# Editing a minibinder against an archaeal Longin domain protein

The target was the FUZ/MON1/HPS1 first Longin domain-containing protein from Archaea, possibly a single domain of it.

Target sequence: MPVGILVIRWDNEIGPINEGFYPETLKITNNLLTQVYSSHRYQSLKPGFASIALKNNKVVSFFSGVGQDFISVENYVVALILRRDEKPSKYREVLKTIAAEILEKIPDDTFKSILPNLYDQLAKV

Starting minibinder, 67 residues: MSKEEKEFLELAKKAYKEYKKEGDLEQFFIDFFGSVADNPELRKVRVKVFNNFDRWYKEFKEWLEKQ

Here is the predicted structure of the unmutated complex.
């Protein structure tokens, strides 16, 4: 089962920042934020998925994109923080659903309330 | 690129010379950006680099091809 859900937003003064996460025990460092965000910038400015292996975790994540005419929620990353013994490919399909639900609720700032339920869905994968 | 972006490029070049996994360029940059993430003196230039990443990265790749 994944360790947590992390939502990253690009800030024009700070760079990648923690916009929200679940559960409360999930430890988020500037290193993690920066590594996950940078993994998407090698691919393009278009929406897309990435997976990376870090020292303590694996991550599978979705980037919302930048500079697309139809994108109302730009420069966000929705990430699943995995244990190192997990397979990122196991979670790609559920990440599509989770990312869509989270991004839909960013404009009205209501996505944090659904994170516990979305996290519980990961136990059923 | 700005003077600060060029200096950050030189920092990346120096870090790459010490990196043991030659030929794994994507992983190098993930590790490099992670390693400088907590340095407050580099925060502003790091943001500028991400905003100009395609050009900054192209400069790095051109340097690497000449090595």
């Amino acid at each position: 089962m994944p360790v947590g859900i992390l939502v990253i937003r690009w800030d024009n003064e700070i760079g990648p920042i923690n916009e929200g996460f679940y559960p409360e025990t999930l430890k988020i460092t500037n290193n993690l934020l920066t590594q996950v965000y940078s993994s998407h910038r090698y691919q393009s400015l278009k929406p897309g998925f990435a997976s990376i292996a870090l020292k303590n975790n694996k991550v599978v994540s979705f980037f919302s994109g930048v500079g697309q005419d139809f994108i109302s929620v730009e420069n966000y990353v929705v990430a699943l923080i995995l244990r190192r013994d997990e397979k990122p490919s196991k979670y790609r399909e559920v990440l599509k659903t989770i990312a869509a639900e989270i991004l839909e609720k960013i404009p009205d700032d209501t996505f944090k309330s659904i994170l516990p339920n979305l996290y519980d869905q990961l136990a059923k994968v | 690129m700005s003077k600060e972006e060029k200096e950050f490029l030189e920092l990346a070049k120096k870090a790459y010379k010490e990196y043991k996994k030659e030929g794994d360029l994507e992983q190098f940059f993930i590790d490099f950006f992670g390693s400088v993430a907590d340095n407050p003196e580099l925060r502003k230039v790091r943001v500028k680099v991400f905003n100009n990443f395609d050009r900054w990265y192209k400069e790095f790749k051109e340097w690497l091809e000449k090595q």

## The site

The site combined a helical surface of the target, running from N30 to Q43, with strand and loop residues at W10 to P16 and I52 to L54. In the starting design, binder helix 2 lay along the helical surface, and D38 in the following loop hydrogen-bonded to target N30. Binder helix 3 reached target W10, I14 and R41, while binder E26, F29, F53 and Y57, from helices 2 and 4, gathered around target Y42.

All structures here were modeled, so every effect on binding is a prediction rather than a measurement. Each variant was made from, and compared with, the best design up to that point, called the working design.

## G34S/R46L

Predicted binding was weaker with G34S/R46L. In helix 2, G34 had made a backbone hydrogen bond to target N31, whereas serine only grazed target N31, T34 and Q35. In helix 3, R46 had hydrogen-bonded to the backbone of target I14, and leucine rested on target W10 instead. Binder A37 and D38 also lost target N30. A side chain at 34 may have disturbed the close approach of the helices, though neither edit was tested alone.

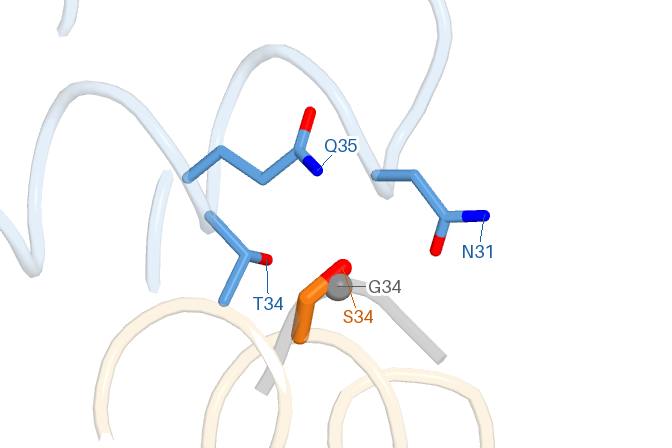
G34S beside target N31, T34 and Q35, with the old residue in gray, the new side chain in orange and target residues in blue. Throughout, dashed lines are the polar contacts of just the one model drawn; some don't hold up in repeat predictions, and the text doesn't count them.

## A37G/V47A

A37G/V47A was far inferior by the score. A37 in helix 2 had sat against target N30 and T34, and V47 in helix 3 against target W10. The variant could not be placed reliably on the target. Both edits remove nonpolar surface, and glycine also tends to destabilize helices, so either could have contributed.

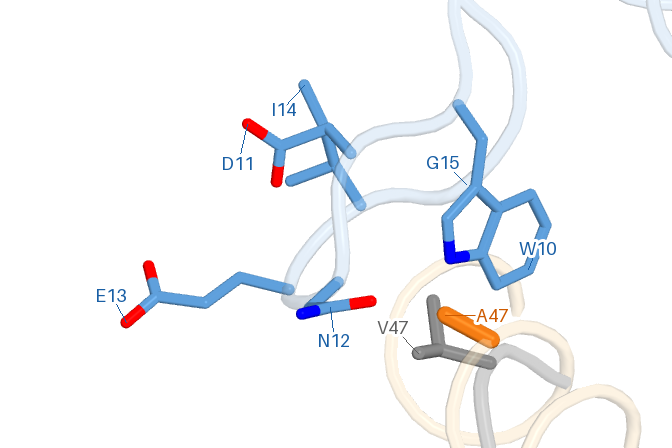
V47A with the target segment from W10 to G15.

## R46M/V47I

Predicted affinity increased with R46M/V47I, and this pair of helix 3 edits was carried forward. Methionine gave up arginine's hydrogen bond to the target I14 backbone and lay against target T34. Isoleucine, one carbon larger than valine, kept target W10 and also reached E13, I14 and G15. The added packing apparently outweighed the losses, which included the packing of binder R43 against target I14 and of binder F50 against target Y37. This comparison alone could not divide the credit.

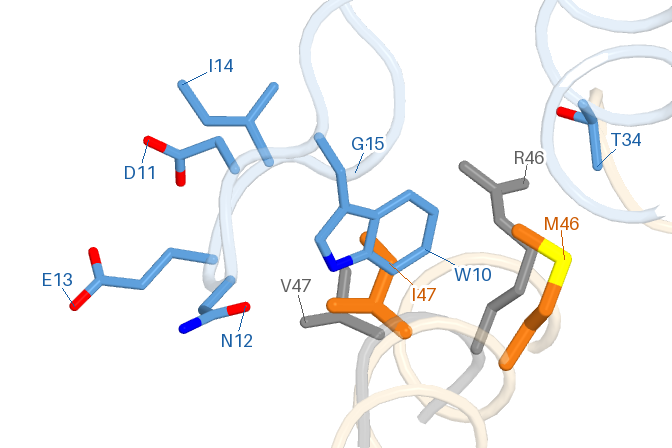
R46M and V47I with target T34 and the segment from W10 to G15.

## F50L

F50L, also in helix 3, was predicted to be beneficial and joined the working design. Phenylalanine had contacted target W10, S38 and R41. Leucine retained the packing against W10 and the backbone hydrogen bond to R41, but no longer packed against S38 or R41. A smaller, more flexible hydrophobic side chain may have fitted with less strain, but the contacts themselves did not explain the gain.

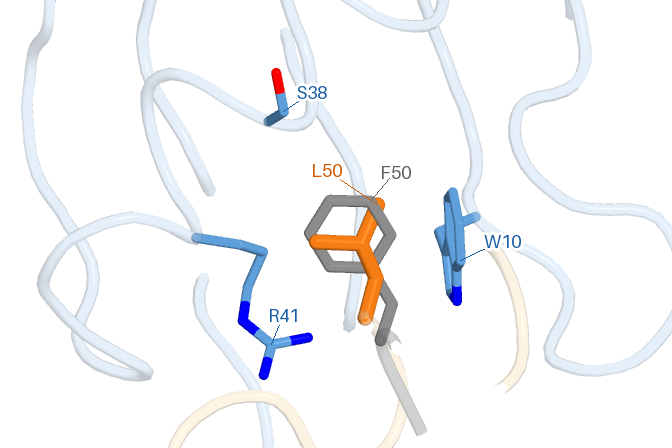
F50L among target W10, S38 and R41.

## M46I

With M46I, predicted affinity decreased sharply. Methionine had packed against target T34, which isoleucine scarcely reached. Although binder L50 gained target S38, binder A37 and D38 lost target N30, and binder Y57 lost a hydrogen bond to target Y42. Since both residues are hydrophobic, this single edit pointed to shape: isoleucine is shorter and branches next to the backbone, where it may have shifted how the binder sat.

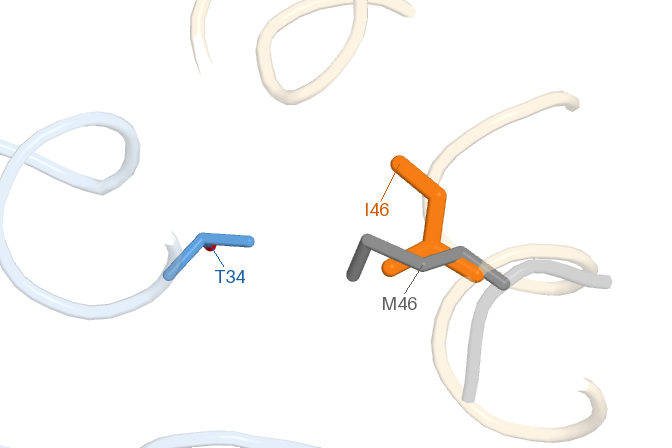
M46I next to target T34.

## I47V

Restoring valine with I47V was predicted to be neutral, and the working design kept isoleucine. Valine still met target W10, E13 and G15, losing only I14. That contact therefore seemed dispensable, which suggests that methionine supplied much of the earlier R46M/V47I gain, although position 50 had changed in between.

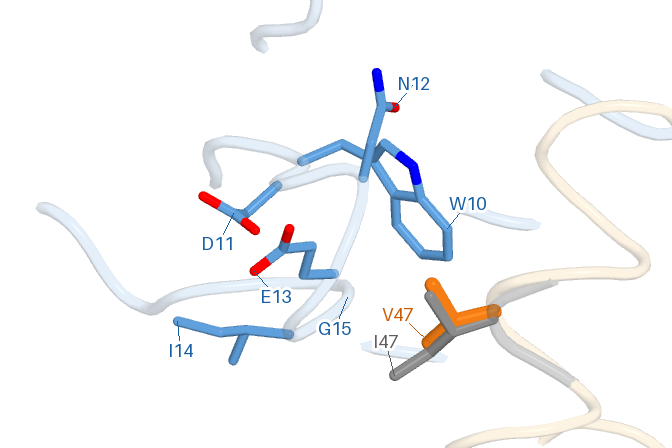
I47V alongside target W10, D11, N12, E13, I14 and G15.

## D38Q/F53D

Predicted binding became much weaker with D38Q/F53D. In the loop, glutamine lost aspartate's hydrogen bond to target N30 and merely brushed N31. In helix 4, the ring that had lain against target Y42 gave way to a carboxylate with only marginal contact to target R41 and L45. Binder Y57 gained target Q43, but binder G34, A37 and I47 lost contacts with target N31, N30 and E13, respectively. Such scattered changes suggested a shifted pose, attributable to either edit or both.

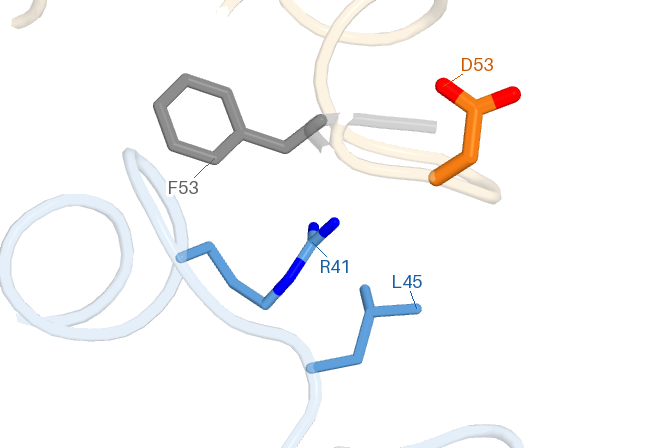
F53D near target R41 and L45, with the old binder superimposed on the new pose.

## D31H/G34T

The helix 2 pair D31H/G34T was predicted to be strongly deleterious. Binder D31 had only skimmed target Q35, and histidine found no lasting partner. The new threonine packed against target N31 and Q35, but glycine's backbone hydrogen bond to N31 disappeared, as did the contacts of binder A37 and D38 with target N30. The serine variant had shown the same losses, supporting the inference that a side chain here props the helices apart.

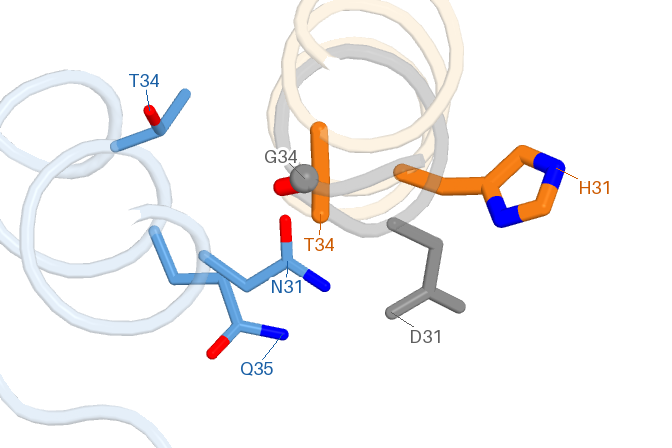
D31H and G34T facing target N31, T34 and Q35.

## I47Y/N51Q

By the score, I47Y/N51Q in helix 3 was greatly inferior. Tyrosine kept target W10, I14 and G15 and exchanged E13 for P16. Binder N51 had hydrogen-bonded to both target W10 and the N12 backbone; the longer glutamine touched both residues but kept only the bond to N12. Binder R43 lost a hydrogen bond to the target I14 backbone, and binder A37 and D38 lost target N30. New contacts from binder D38 to target N31 and from binder L50 to target S38 evidently did not compensate.

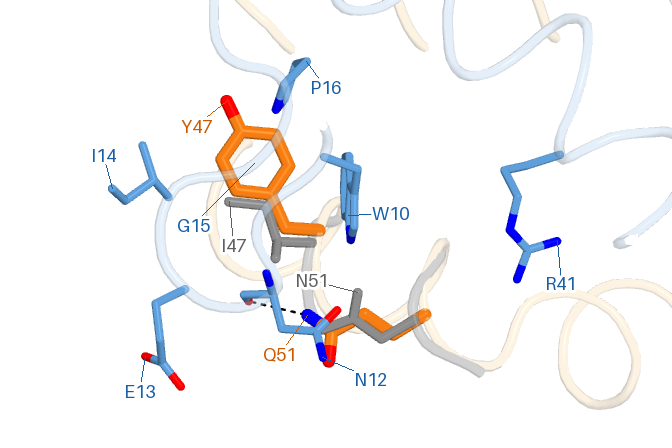
I47Y and N51Q with target W10, N12 to P16, and R41.

## S35H/N51Q

Predicted affinity decreased steeply with S35H/N51Q. At binder position 35 in helix 2, serine and histidine alike made only glancing contact with target N31. Glutamine at 51 again lost the hydrogen bond to target W10, and binder D38 again switched from target N30 to N31. The repetition suggested that asparagine's length suited this spot, although N51Q was never tested alone.

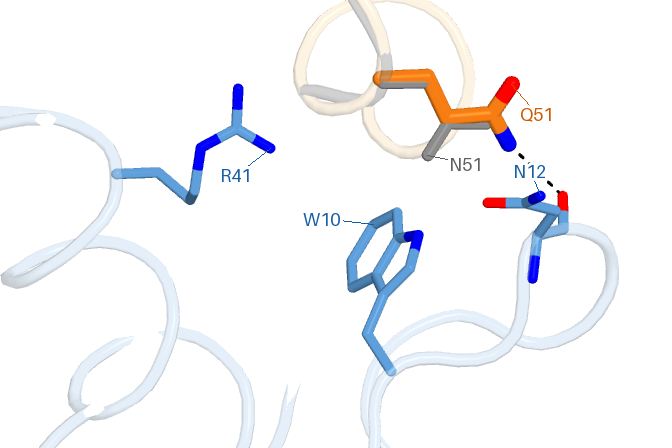
N51Q beside target W10, N12 and R41.

## I30L/D38L

I30L/D38L gave far weaker predicted binding. I30 in helix 2 had packed against target Q35, S39 and I52, with a backbone hydrogen bond to Q35. Leucine lost that bond and traded S39 for target L54. At binder position 38, leucine's nonpolar side chain could not replace the hydrogen bond to target N30 and hardly met N31. Binder A37 lost N30 too. Losing this polar anchor was a plausible cause, though I30L may have shared the cost.

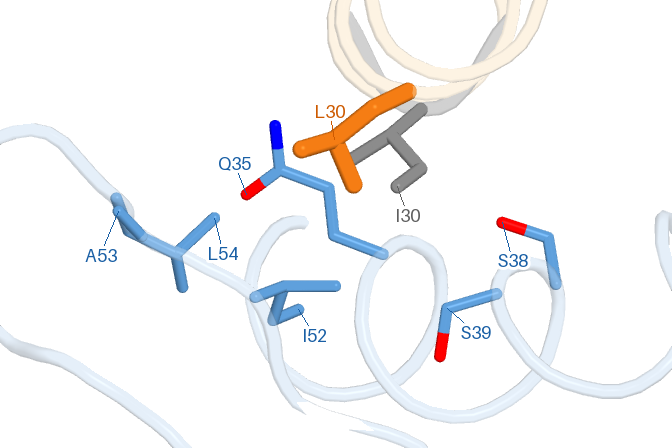
I30L with target Q35, S38, S39 and I52 to L54.

## F33L/F53Q

Predicted affinity was essentially unchanged by F33L/F53Q, which was not carried forward. In helix 2, F33 had rested on target S38, while leucine only grazed T34 and S38. Glutamine at 53 left target Y42 to pack against target R41 and hydrogen-bond to its backbone. Hydrogen bonds also appeared from binder D31 to target Q35 and from binder K61 to target Q43. These polar gains may have offset the lost aromatic packing.

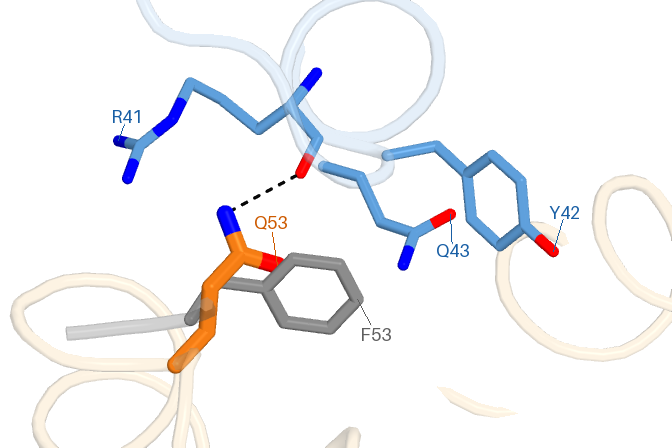
F53Q next to target R41, Y42 and Q43.

## A37K/D38P

A37K/D38P, where helix 2 meets the loop, was predicted to be highly deleterious. Alanine had fitted against target N30 and T34, and aspartate had hydrogen-bonded to N30. Neither replacement maintained contact with the target. Lysine may have been too long for alanine's place, while proline restricts the backbone and has no polar side chain to offer.

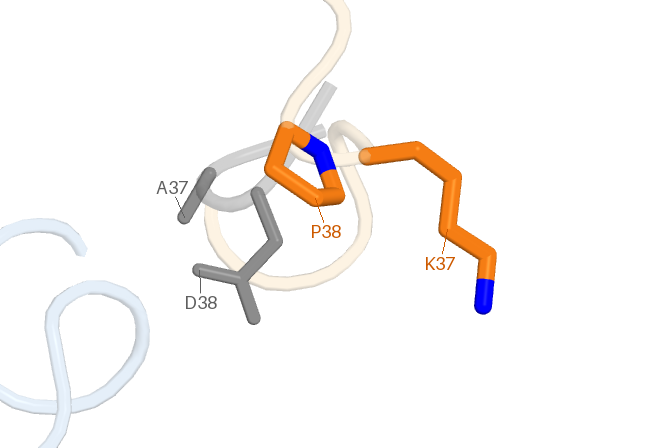
A37K and D38P, with the old binder superimposed on the new pose and no target residue near enough to draw.

## I30V

I30V left predicted binding about the same, and isoleucine stayed in the working design. Valine preserved the packing against target Q35, S39 and I52. The backbone hydrogen bond to Q35 was lost, while binder Q27 gained one to the backbone of target A53. Valine shares isoleucine's beta branch, which may explain why it kept S39 when leucine had not.

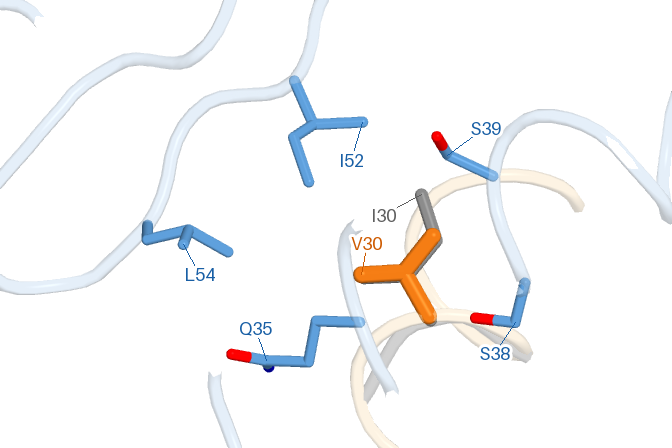
I30V among target Q35, S38, S39, I52 and L54.

## M46P

M46P was far inferior to the working design by the score. Methionine had lain against target T34, but with proline no dependable binding pose emerged. Proline lacks both methionine's reach and the backbone NH used in helical hydrogen bonding, so it probably disturbed helix 3 as well as removing a contact.

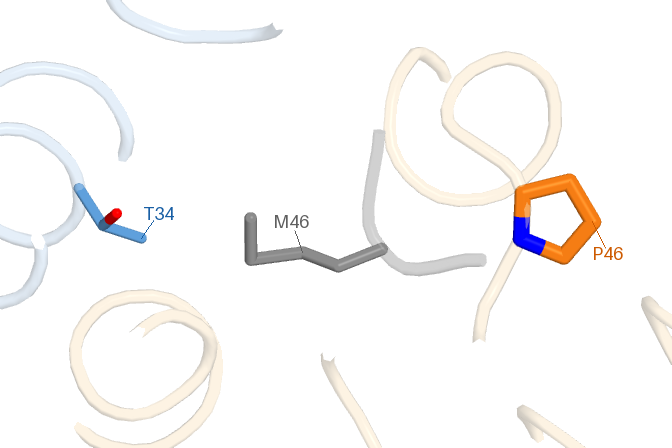
M46P near target T34, with the variant superimposed on the earlier design's pose.

## E26V/I47H

Predicted binding was much weaker for E26V/I47H. Valine in helix 2 packed against target Y42, as glutamate had. Histidine at 47 kept target W10 and G15, exchanged E13 for P16, and hydrogen-bonded to the I14 backbone. Binder L50 gained target S38, but binder I30 lost target S39, and binder D38 and R43 lost their hydrogen bonds to target N30 and I14. As with tyrosine, a ring at 47 may have made local contacts at the expense of others, though neither ring was tested alone.

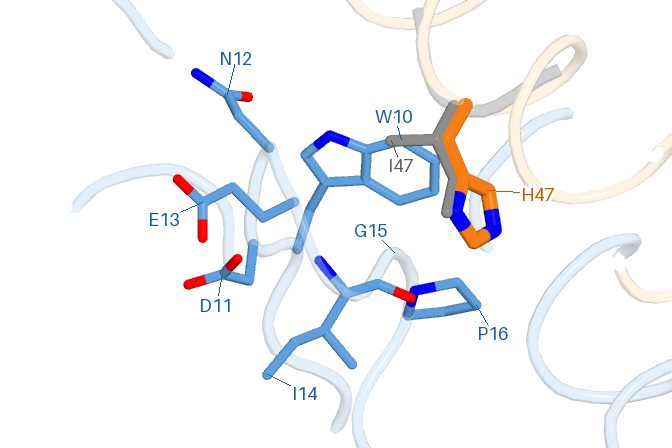
I47H along the target segment from W10 to P16.

## The final design

The best design carried R46M/V47I/F50L. It was far superior to the starting design by the score, and its interface was predicted with confidence.

Final sequence: MSKEEKEFLELAKKAYKEYKKEGDLEQFFIDFFGSVADNPELRKVMIKVLNNFDRWYKEFKEWLEKQ

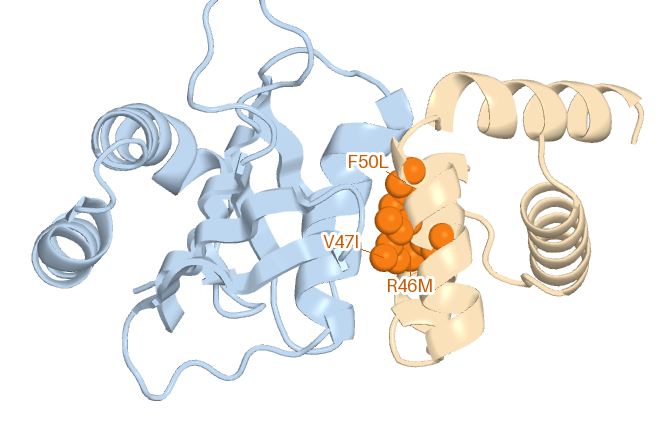
The final complex, with the target in pale blue, the binder in pale orange and the side chains changed by R46M/V47I/F50L as orange spheres.

## What this target wants from a binder

On binder helix 3, the predictions favored flexible or moderately sized hydrophobic side chains: methionine at 46 against target T34, isoleucine or valine at 47 against the target segment from W10 to G15, and leucine over phenylalanine at 50 against target W10. Binder R43 and N51 flanked these with hydrogen bonds to target I14, W10 and N12.

Along helix 2 and its loop, they favored isoleucine or valine at 30, glycine at 34, alanine at 37 and aspartate at 38. The hydrogen bond from binder D38 to target N30 was missing in every inferior variant that could be placed on the target. Binder E26, F29, F53 and Y57 surrounded target Y42, although glutamine at 53 was tolerated together with leucine at 33.

The predictions argued most directly against isoleucine or proline at binder position 46. On the less certain evidence of paired edits, they also disfavored adding a side chain at 34, replacing A37 or D38, putting alanine or a ring at 47, lengthening N51 to glutamine, and placing aspartate at 53.